Target, a DUF4399 domain-containing protein from Nitrospinota: MEPKVTITEPANKAKIFSPVKVCMEVGGITVEPAKKGVNPGKGHHHILFSSLPVDLSQPIGKAEIHMGGGSACQTFELDPSRHVIIALFADGKHIPIKPIVTDRVMITVK
Starting binder, a nanobody (VHH): EVQLVESGGGVVQPGGSLRLSCVASRIPISLFTMAWYRQTPGNQRDWLATITVFDYISYADSVKGRFTVSRDNAKNTVYLQMNSLRPEDTALYYCRDSNHGYWGQGTLVTVSS

Predicted structure:
Amino acid sequence: MEPKVTITEPANKAKIFSPVKVCMEVGGITVEPAKKGVNPGKGHHHILFSSLPVDLSQPIGKAEIHMGGGSACQTFELDPSRHVIIALFADGKHIPIKPIVTDRVMITVK
Amino acid sequence: EVQLVESGGGVVQPGGSLRLSCVASRIPISLFTMAWYRQTPGNQRDWLATITVFDYISYADSVKGRFTVSRDNAKNTVYLQMNSLRPEDTALYYCRDSNHGYWGQGTLVTVSS
Repeated sequence: MEPKVTITEPANKAKIFSPVKVCMEVGGITVEPAKKGVNPGKGHHHILFSSLPVDLSQPIGKAEIHMGGGSACQTFELDPSRHVIIALFADGKHIPIKPIVTDRVMITVK
Repeated sequence: EVQLVESGGGVVQPGGSLRLSCVASRIPISLFTMAWYRQTPGNQRDWLATITVFDYISYADSVKGRFTVSRDNAKNTVYLQMNSLRPEDTALYYCRDSNHGYWGQGTLVTVSS
């Protein structure tokens, strides 16, 4: 199975109120805490409200959301607006897995 | 660890203008969705405006056409330009980092004749 991440919640183009629960599922890879180190086919979720990093060889910036405990969901108090939500899967050193494992949705928070 | 500091509040006559600033420390605002809120005594904070990392802008109906939000990423600052101010705009004004939920301390705006 090819490595895959999917944002299962919220739905793309959803028009919803805050708080917004963001959940991801994976296929062909396994979620584990960052403290387990770099292990083939394993890593943890990151959530970006910006764009994908320009340089994928570097760790995801510390200002981005790192779900380093291995959780699959996180809730956000997002202000009213359009928001782009990007899931990006990375190893225990926070370096994106290659080929890139990502998904995105766009939502409107009322 | 992230700190937001509002400034630019003051006393102004009805019909006047003020520009509020919100300076962020430690994290570049180019990565954040930022918002402005205000609060009067005894009330919840009211949302006013949001500016996303992609410069999508939304305003509350009560301030559309009078208030303008903008950002200057080089100065790590978000602005709220407030025009045609009214006595009911008197409030403590806050900026907020939408992504992480951080709030500033607030800056007071008083509109009175």

Numbering is sequential along each chain, not an antibody scheme. The site on the target combines strand residues (Phe76 and Ser81 to Val84) with loop residues (Phe49, Ser50, Lys62 to Ile65, and Glu77 to Pro80). It offers greasy patches, an acidic spot at Asp79 and a basic one at Arg82. Every structure and every verdict on binding below is computed; nothing here has been measured.

In the starting model, the binder's CDR3 residue Arg96 forms a salt bridge with the target's Asp79. CDR1 lies near the target's Ala63 and His83, and CDR2 runs along Ser50 and Pro80 to Val84. The starting binder is the first parent sequence, and a mutant replaces it only if it is predicted to bind better.

The first mutant combines F54G, Y56R and S58A in CDR2 with H100Q in CDR3. In the parent sequence, Phe54 packs against the target's Ser50 and Val84, Tyr56 lies on Arg82, Ser58 grazes Pro80 and Ser81, and His100 hydrogen-bonds to the backbone of Ala63. The consequence for predicted binding is a large worsening, so the parent sequence stays. The model no longer places the binder with any confidence. One plausible contributor is Arg56, which brings positive charge towards the target's own Arg82, but four swaps together can't be separated.

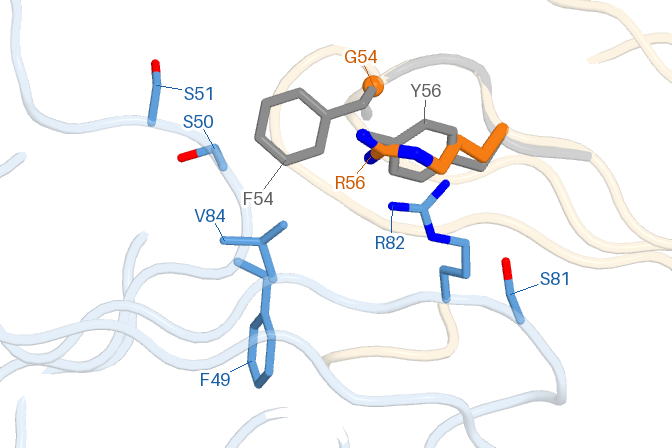
Close-up of F54G and Y56R laid onto the earlier pose, near target residues Ser50, Arg82 and Val84; old side chains are gray, new ones orange and the target's blue. These views use one predicted model apiece and draw its polar contacts as dashes; a bond that most other predictions lack is treated as absent in the text.

Next come two CDR3 swaps, R96K and N99S. Arg96 makes the salt bridge with the target's Asp79 and also hydrogen-bonds to the backbone of Glu77, while Asn99 packs against Phe49. The binding call for R96K plus N99S is a heavy predicted loss, and the parent sequence is kept. No reliable placement comes out of the model. Lysine keeps the positive charge, so charge alone may not be enough at 96, though N99S could share the blame.

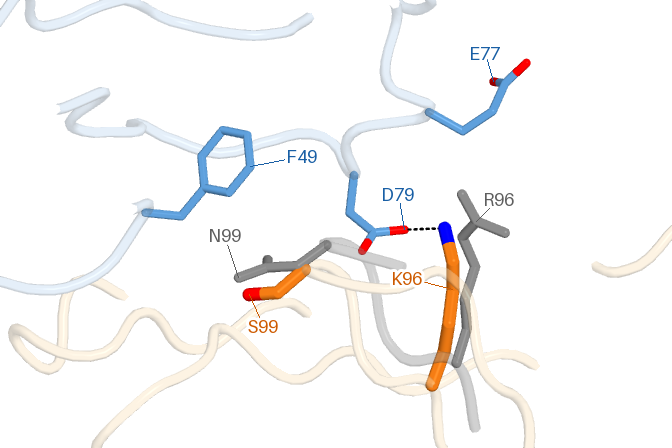
Close-up of R96K and N99S with target residues Phe49, Glu77 and Asp79.

R96P tests that arginine by itself, with the same salt bridge and backbone hydrogen bond at stake. Set against the parent sequence, this mutant is predicted to underperform badly, and it is dropped. The binder's position can't be modelled with confidence. Proline has neither a charge nor a polar side chain to offer the target's Asp79, which probably explains much of the fall.

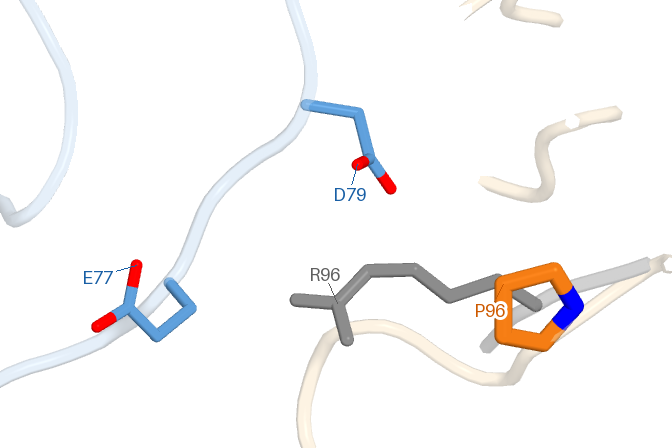
Close-up of R96P laid onto the earlier pose, with target residues Glu77 and Asp79.

The next mutant carries T33S and A35E in CDR1 with F54W and S58A in CDR2. Thr33 packs on the target's His83, Ala35 on Asp79, and Phe54 on Ser50 and Val84; Ser58 only grazes Pro80 and Ser81. For this set, predicted binding worsens sharply, leaving the parent sequence in place. The modelled interface is too uncertain to read. A35E puts a negative charge beside the target's acidic Asp79, a likely problem, but the other three swaps aren't cleared.

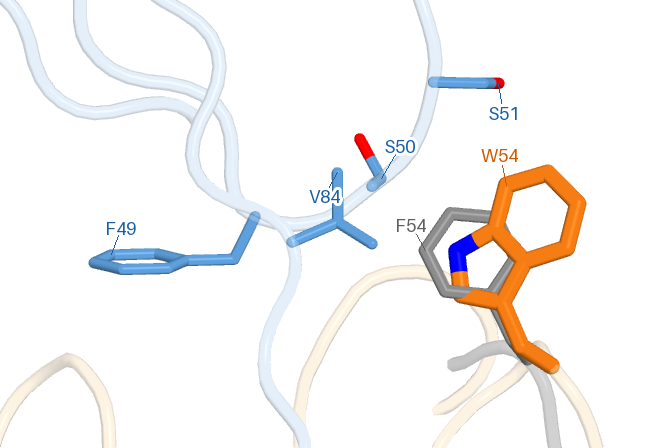
Close-up of F54W laid onto the earlier pose, with target residues Phe49, Ser50, Ser51 and Val84.

Y56W and S98R go in together. Tyr56 packs on the target's Arg82, and Ser98 packs on Asp79 while hydrogen-bonding to both its side chain and its backbone. The call is another large predicted loss, and the parent sequence survives. The model can't settle on a binding arrangement. Arginine's charge might seem to suit Asp79, but it is far bulkier than serine, so crowding is a reasonable guess. The pair leaves the culprit open.

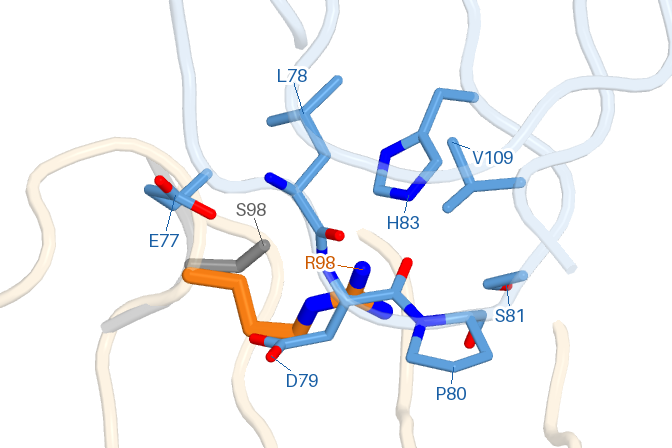
Close-up of S98R laid onto the earlier pose, with target residues Glu77, Asp79 and Pro80 among those drawn.

T33I and N99P come next. Thr33 packs on the target's His83, and Asn99 on Phe49. Measured against the parent sequence, this mutant is predicted to outperform it, so both swaps carry forward. Ile33 now reaches Phe49 as well as His83, and Pro99 covers Phe49, Ile65 and Phe76. Ser98 gives up its backbone hydrogen bond to Asp79 but keeps the side-chain one. Replacing two polar residues with greasy ones beside a greasy patch probably helps, though the two swaps aren't separated.

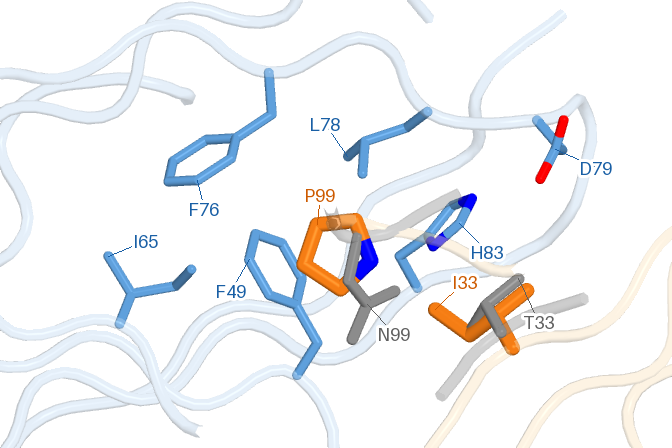
Close-up of T33I and N99P with target residues Phe49, Ile65, Phe76 and His83 among those drawn.

Now a set of four: F32L, F54L, S98G and G101S. Phe32 grazes the target's Ala63, Phe54 packs on Ser50 and Val84, Ser98 hydrogen-bonds to Asp79, and Gly101 has no steady contact. With these swaps, predicted binding improves, and all four join the parent sequence. Leu54 keeps Val84 but leaves Ser50, Leu32 holds nothing steadily, and Gly98 and Ser101 make only light contact. Ser58 now packs on Ser81. Since several direct contacts shrink, the contacts don't really explain the gain.

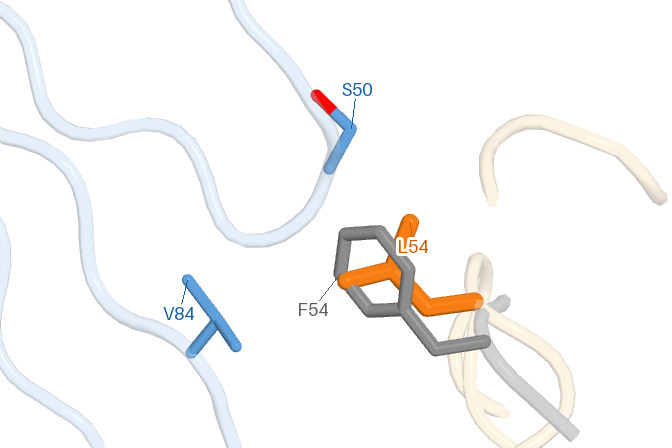
Close-up of F54L with target residues Ser50 and Val84.

Y56W returns, this time with S58K. Tyr56 packs on the target's Arg82 and Ser58 on Ser81. The binding call is no real change in the prediction, so the parent sequence stays as it is. Trp56 spreads over Arg82, His83, Val84 and Met106, and Lys58 touches Pro80 and Ser81. The larger aromatic finds more surface, but extra contact doesn't translate into a predicted gain.

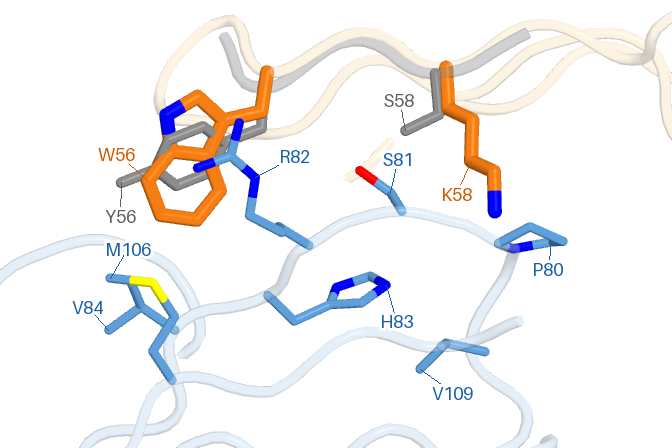
Close-up of Y56W and S58K with target residues Ser81, Arg82, Val84 and Met106 among those drawn.

Another foursome: I33V, T50S, L54F and S58G. Ile33 packs on the target's Phe49 and His83; Thr50 packs on Asp79 and Ser81 and hydrogen-bonds to the backbone of Pro80; Leu54 packs on Val84 and Ser58 on Ser81. Next to the parent sequence, the mutant is predicted to do worse, and it isn't kept. Phe54 gains Ser50 and Ser51, but Val33 and Gly58 have only light contact, and Ser50 on the binder keeps just the hydrogen bond. Trimming three side chains likely costs more packing than phenylalanine returns.

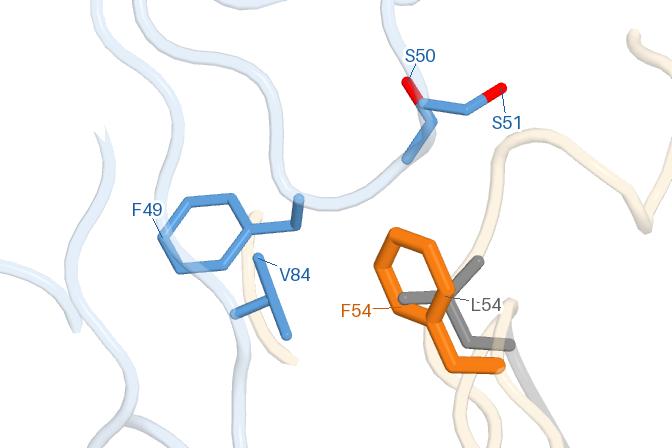
Close-up of L54F with target residues Phe49, Ser50, Ser51 and Val84.

I33E, Y56Q, S58Y and S101P follow. Ile33 sits on the target's Phe49 and His83, Tyr56 on Arg82 and Ser58 on Ser81, while Ser101 grazes Glu77. Predicted binding drops a long way, so the parent sequence holds its place. No trustworthy interface is modelled. Glutamate puts a charge against the greasy Phe49, a probable contributor among four candidates.

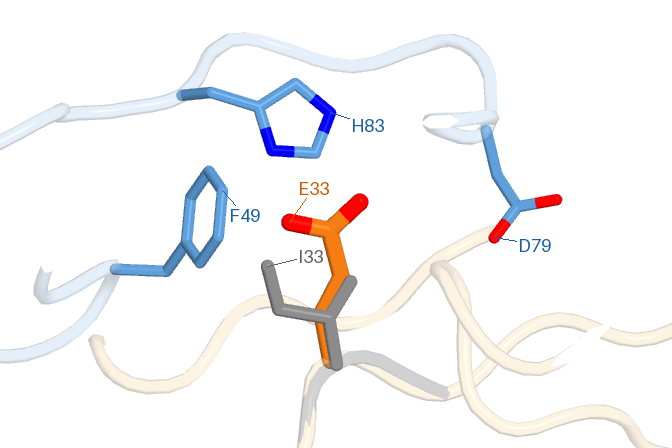
Close-up of I33E laid onto the earlier pose, with target residues Phe49, Asp79 and His83.

S58A stands alone this time. Ser58 packs on the target's Ser81. The call is a large predicted loss, and the swap is rejected. The model loses its confident placement. Alanine lacks serine's polar hydroxyl, but so small a contact doesn't explain so large a fall.

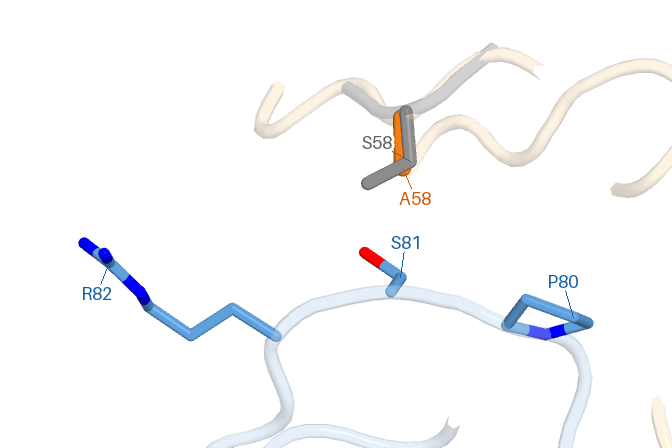
Close-up of S58A laid onto the earlier pose, with target residues Pro80, Ser81 and Arg82.

T50Y pairs with V53S in CDR2. Thr50 packs on the target's Asp79 and Ser81 and hydrogen-bonds to the backbone of Pro80; Val53 packs on Ser50. Relative to the parent sequence, this mutant is predicted to fall far short, and it goes no further. The binder shifts to a different pose, where Tyr50 hydrogen-bonds to the backbone of the target's Pro96 and packs on Ile100, and the backbone of Ser53 hydrogen-bonds to Lys62. Tyrosine is probably too big for threonine's spot, though V53S may contribute.

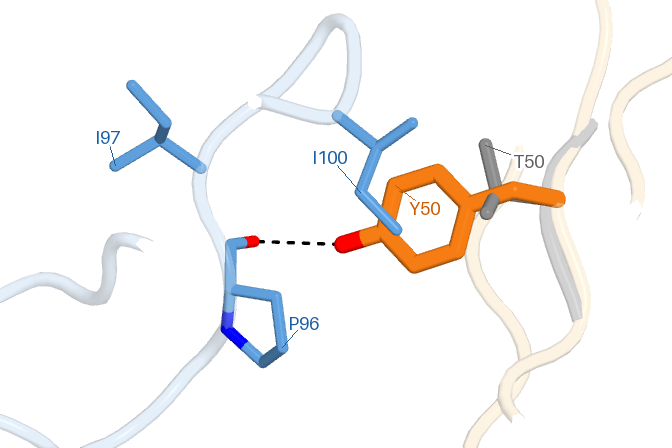
Close-up of T50Y in its new pose with the old binder laid onto it, and target residues Pro96, Ile97 and Ile100.

I27W in CDR1 is combined with Y56F in CDR2. Ile27 only brushes the target's Ala63, and Tyr56 packs on Arg82. Predicted binding improves, and both swaps enter the parent sequence. Trp27 packs on Lys62 and Ala63, while Phe56 stays on Arg82 and adds Met106. A broad aromatic side chain at 27 offers more surface than isoleucine, which may help, but the credit can't be divided.

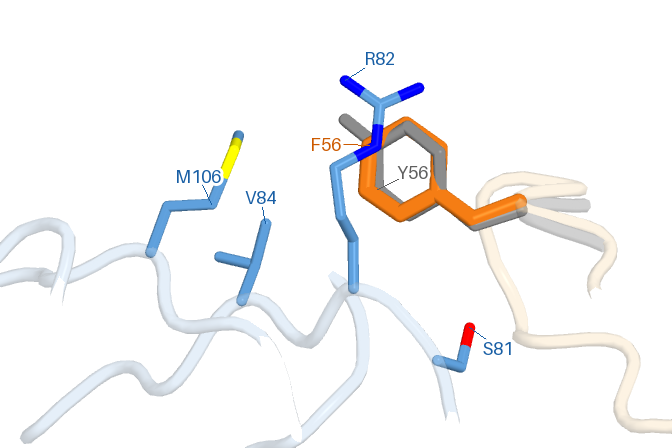
Close-up of Y56F with target residues Ser81, Arg82, Val84 and Met106.

S58R comes with R96F. Ser58 packs on the target's Ser81, and Arg96 holds its salt bridge with Asp79 and its hydrogen bond to the backbone of Glu77. The call is a steep predicted loss, with the parent sequence unchanged. The modelled pose is unreliable. Phenylalanine can't form the salt bridge, a likely factor, while S58R remains a possible second one.

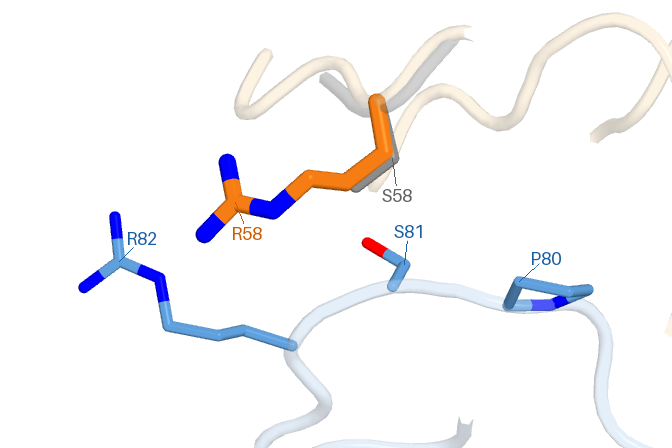
Close-up of S58R laid onto the earlier pose, with target residues Pro80, Ser81 and Arg82.

P99V is a single swap. Pro99 packs on the target's Phe49 and Leu78. Compared with the parent sequence, the mutant is predicted to outperform it, and Val99 is carried forward. Val99 keeps Phe49 and trades Leu78 for Ile65, while Tyr37 stops packing on Asp79 but keeps its hydrogen bond there. Valine is still greasy, so it suits this patch; why it should beat proline isn't obvious from the contacts.

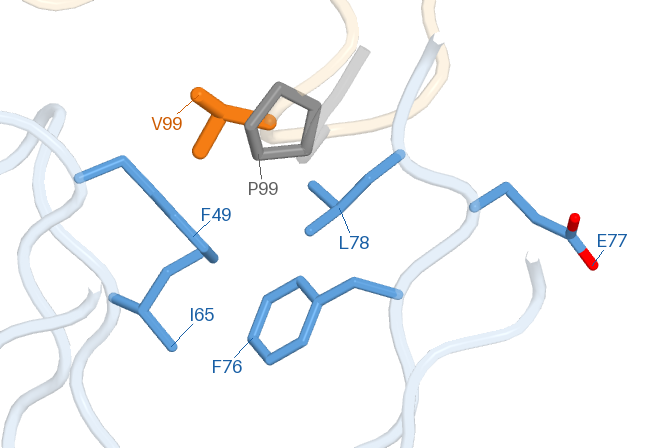
Close-up of P99V with target residues Phe49, Ile65 and Leu78 among those drawn.

I33L, T50R, F56L and R96L arrive together. Ile33 packs on the target's Phe49 and His83, Thr50 on Asp79 and Ser81 with its hydrogen bond to the backbone of Pro80, and Phe56 on Arg82; Arg96 makes the Asp79 salt bridge. Predicted binding collapses, and the parent sequence remains. The model offers no dependable pose. R96L removes the charge that pairs with Asp79, a likely cause, but not one this set can isolate.

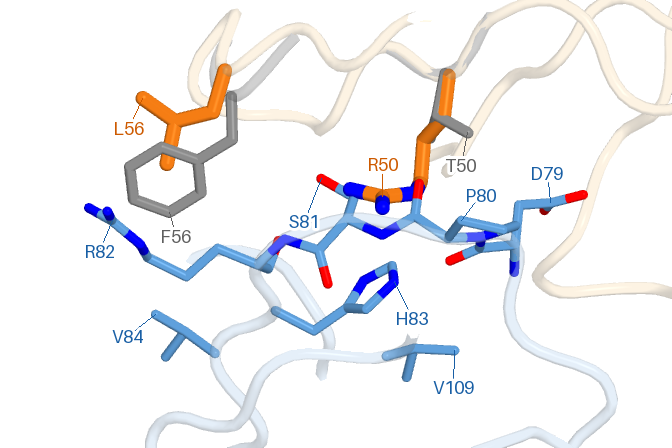
Close-up of T50R and F56L laid onto the earlier pose, with target residues Asp79, Ser81 and Arg82 among those drawn.

I33P is tested alone. Ile33 packs on the target's Phe49 and His83. The binding call is no meaningful change in the prediction, so the parent sequence keeps Ile33. Pro33 touches the same two residues, and Tyr37 regains packing on Asp79. Both side chains are compact and greasy, which probably explains the tie.

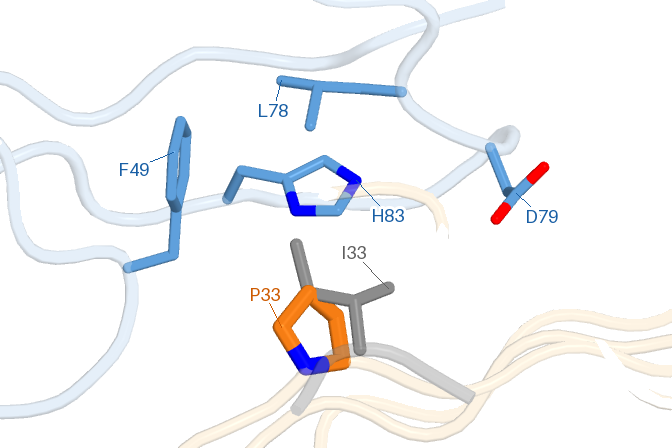
Close-up of I33P with target residues Phe49, Leu78, Asp79 and His83.

The overall best is therefore the parent sequence that gained P99V, predicted to bind far better than the starting binder. It carries I27W, F32L, T33I, F54L, Y56F, S98G, N99V and G101S.

Final binder: EVQLVESGGGVVQPGGSLRLSCVASRWPISLLIMAWYRQTPGNQRDWLATITVLDFISYADSVKGRFTVSRDNAKNTVYLQMNSLRPEDTALYYCRDGVHSYWGQGTLVTVSS

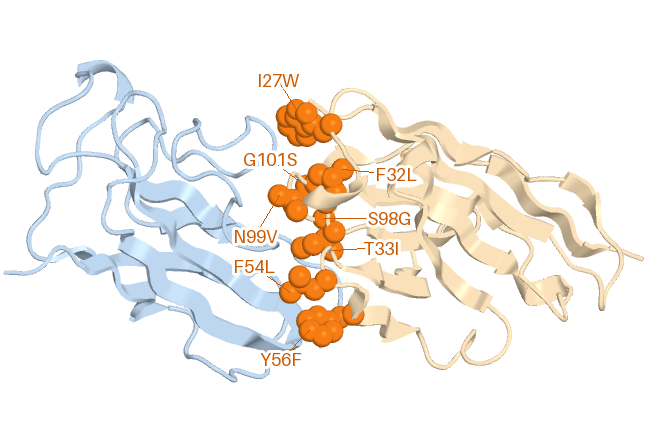
The whole final complex, with the target pale blue, the binder pale orange and the side chains that differ from the start shown as orange spheres.

What do the predictions favor against this target? Above all, keep Arg96 on the binder, facing the target's Asp79 and the backbone of Glu77. Proline alone there is predicted to be ruinous, and sets containing lysine, phenylalanine or leucine fail too. Near the target's Phe49, position 99 favors a compact greasy side chain, with valine predicted to beat proline. Position 33 accepts isoleucine or proline about equally, while the set bringing in glutamate there does badly.

Thr50 is worth keeping for its contacts with Asp79, Pro80 and Ser81; every set that changes it loses, though none isolates it. Position 56 seems to want a flat aromatic over Arg82: phenylalanine arrives in an improved set and tryptophan in a neutral one, but tryptophan also appears in a failed pair. Leucine at 54 and tryptophan at 27 came in with winning sets, so their own value is unproven. Ser58 is best left alone: alanine by itself is predicted to be very costly, for reasons the contacts don't show, although lysine is tolerated alongside Y56W. Finally, be wary of acidic side chains near Asp79 and of bulk at positions 50 and 98, with the caveat that those warnings rest on combined swaps.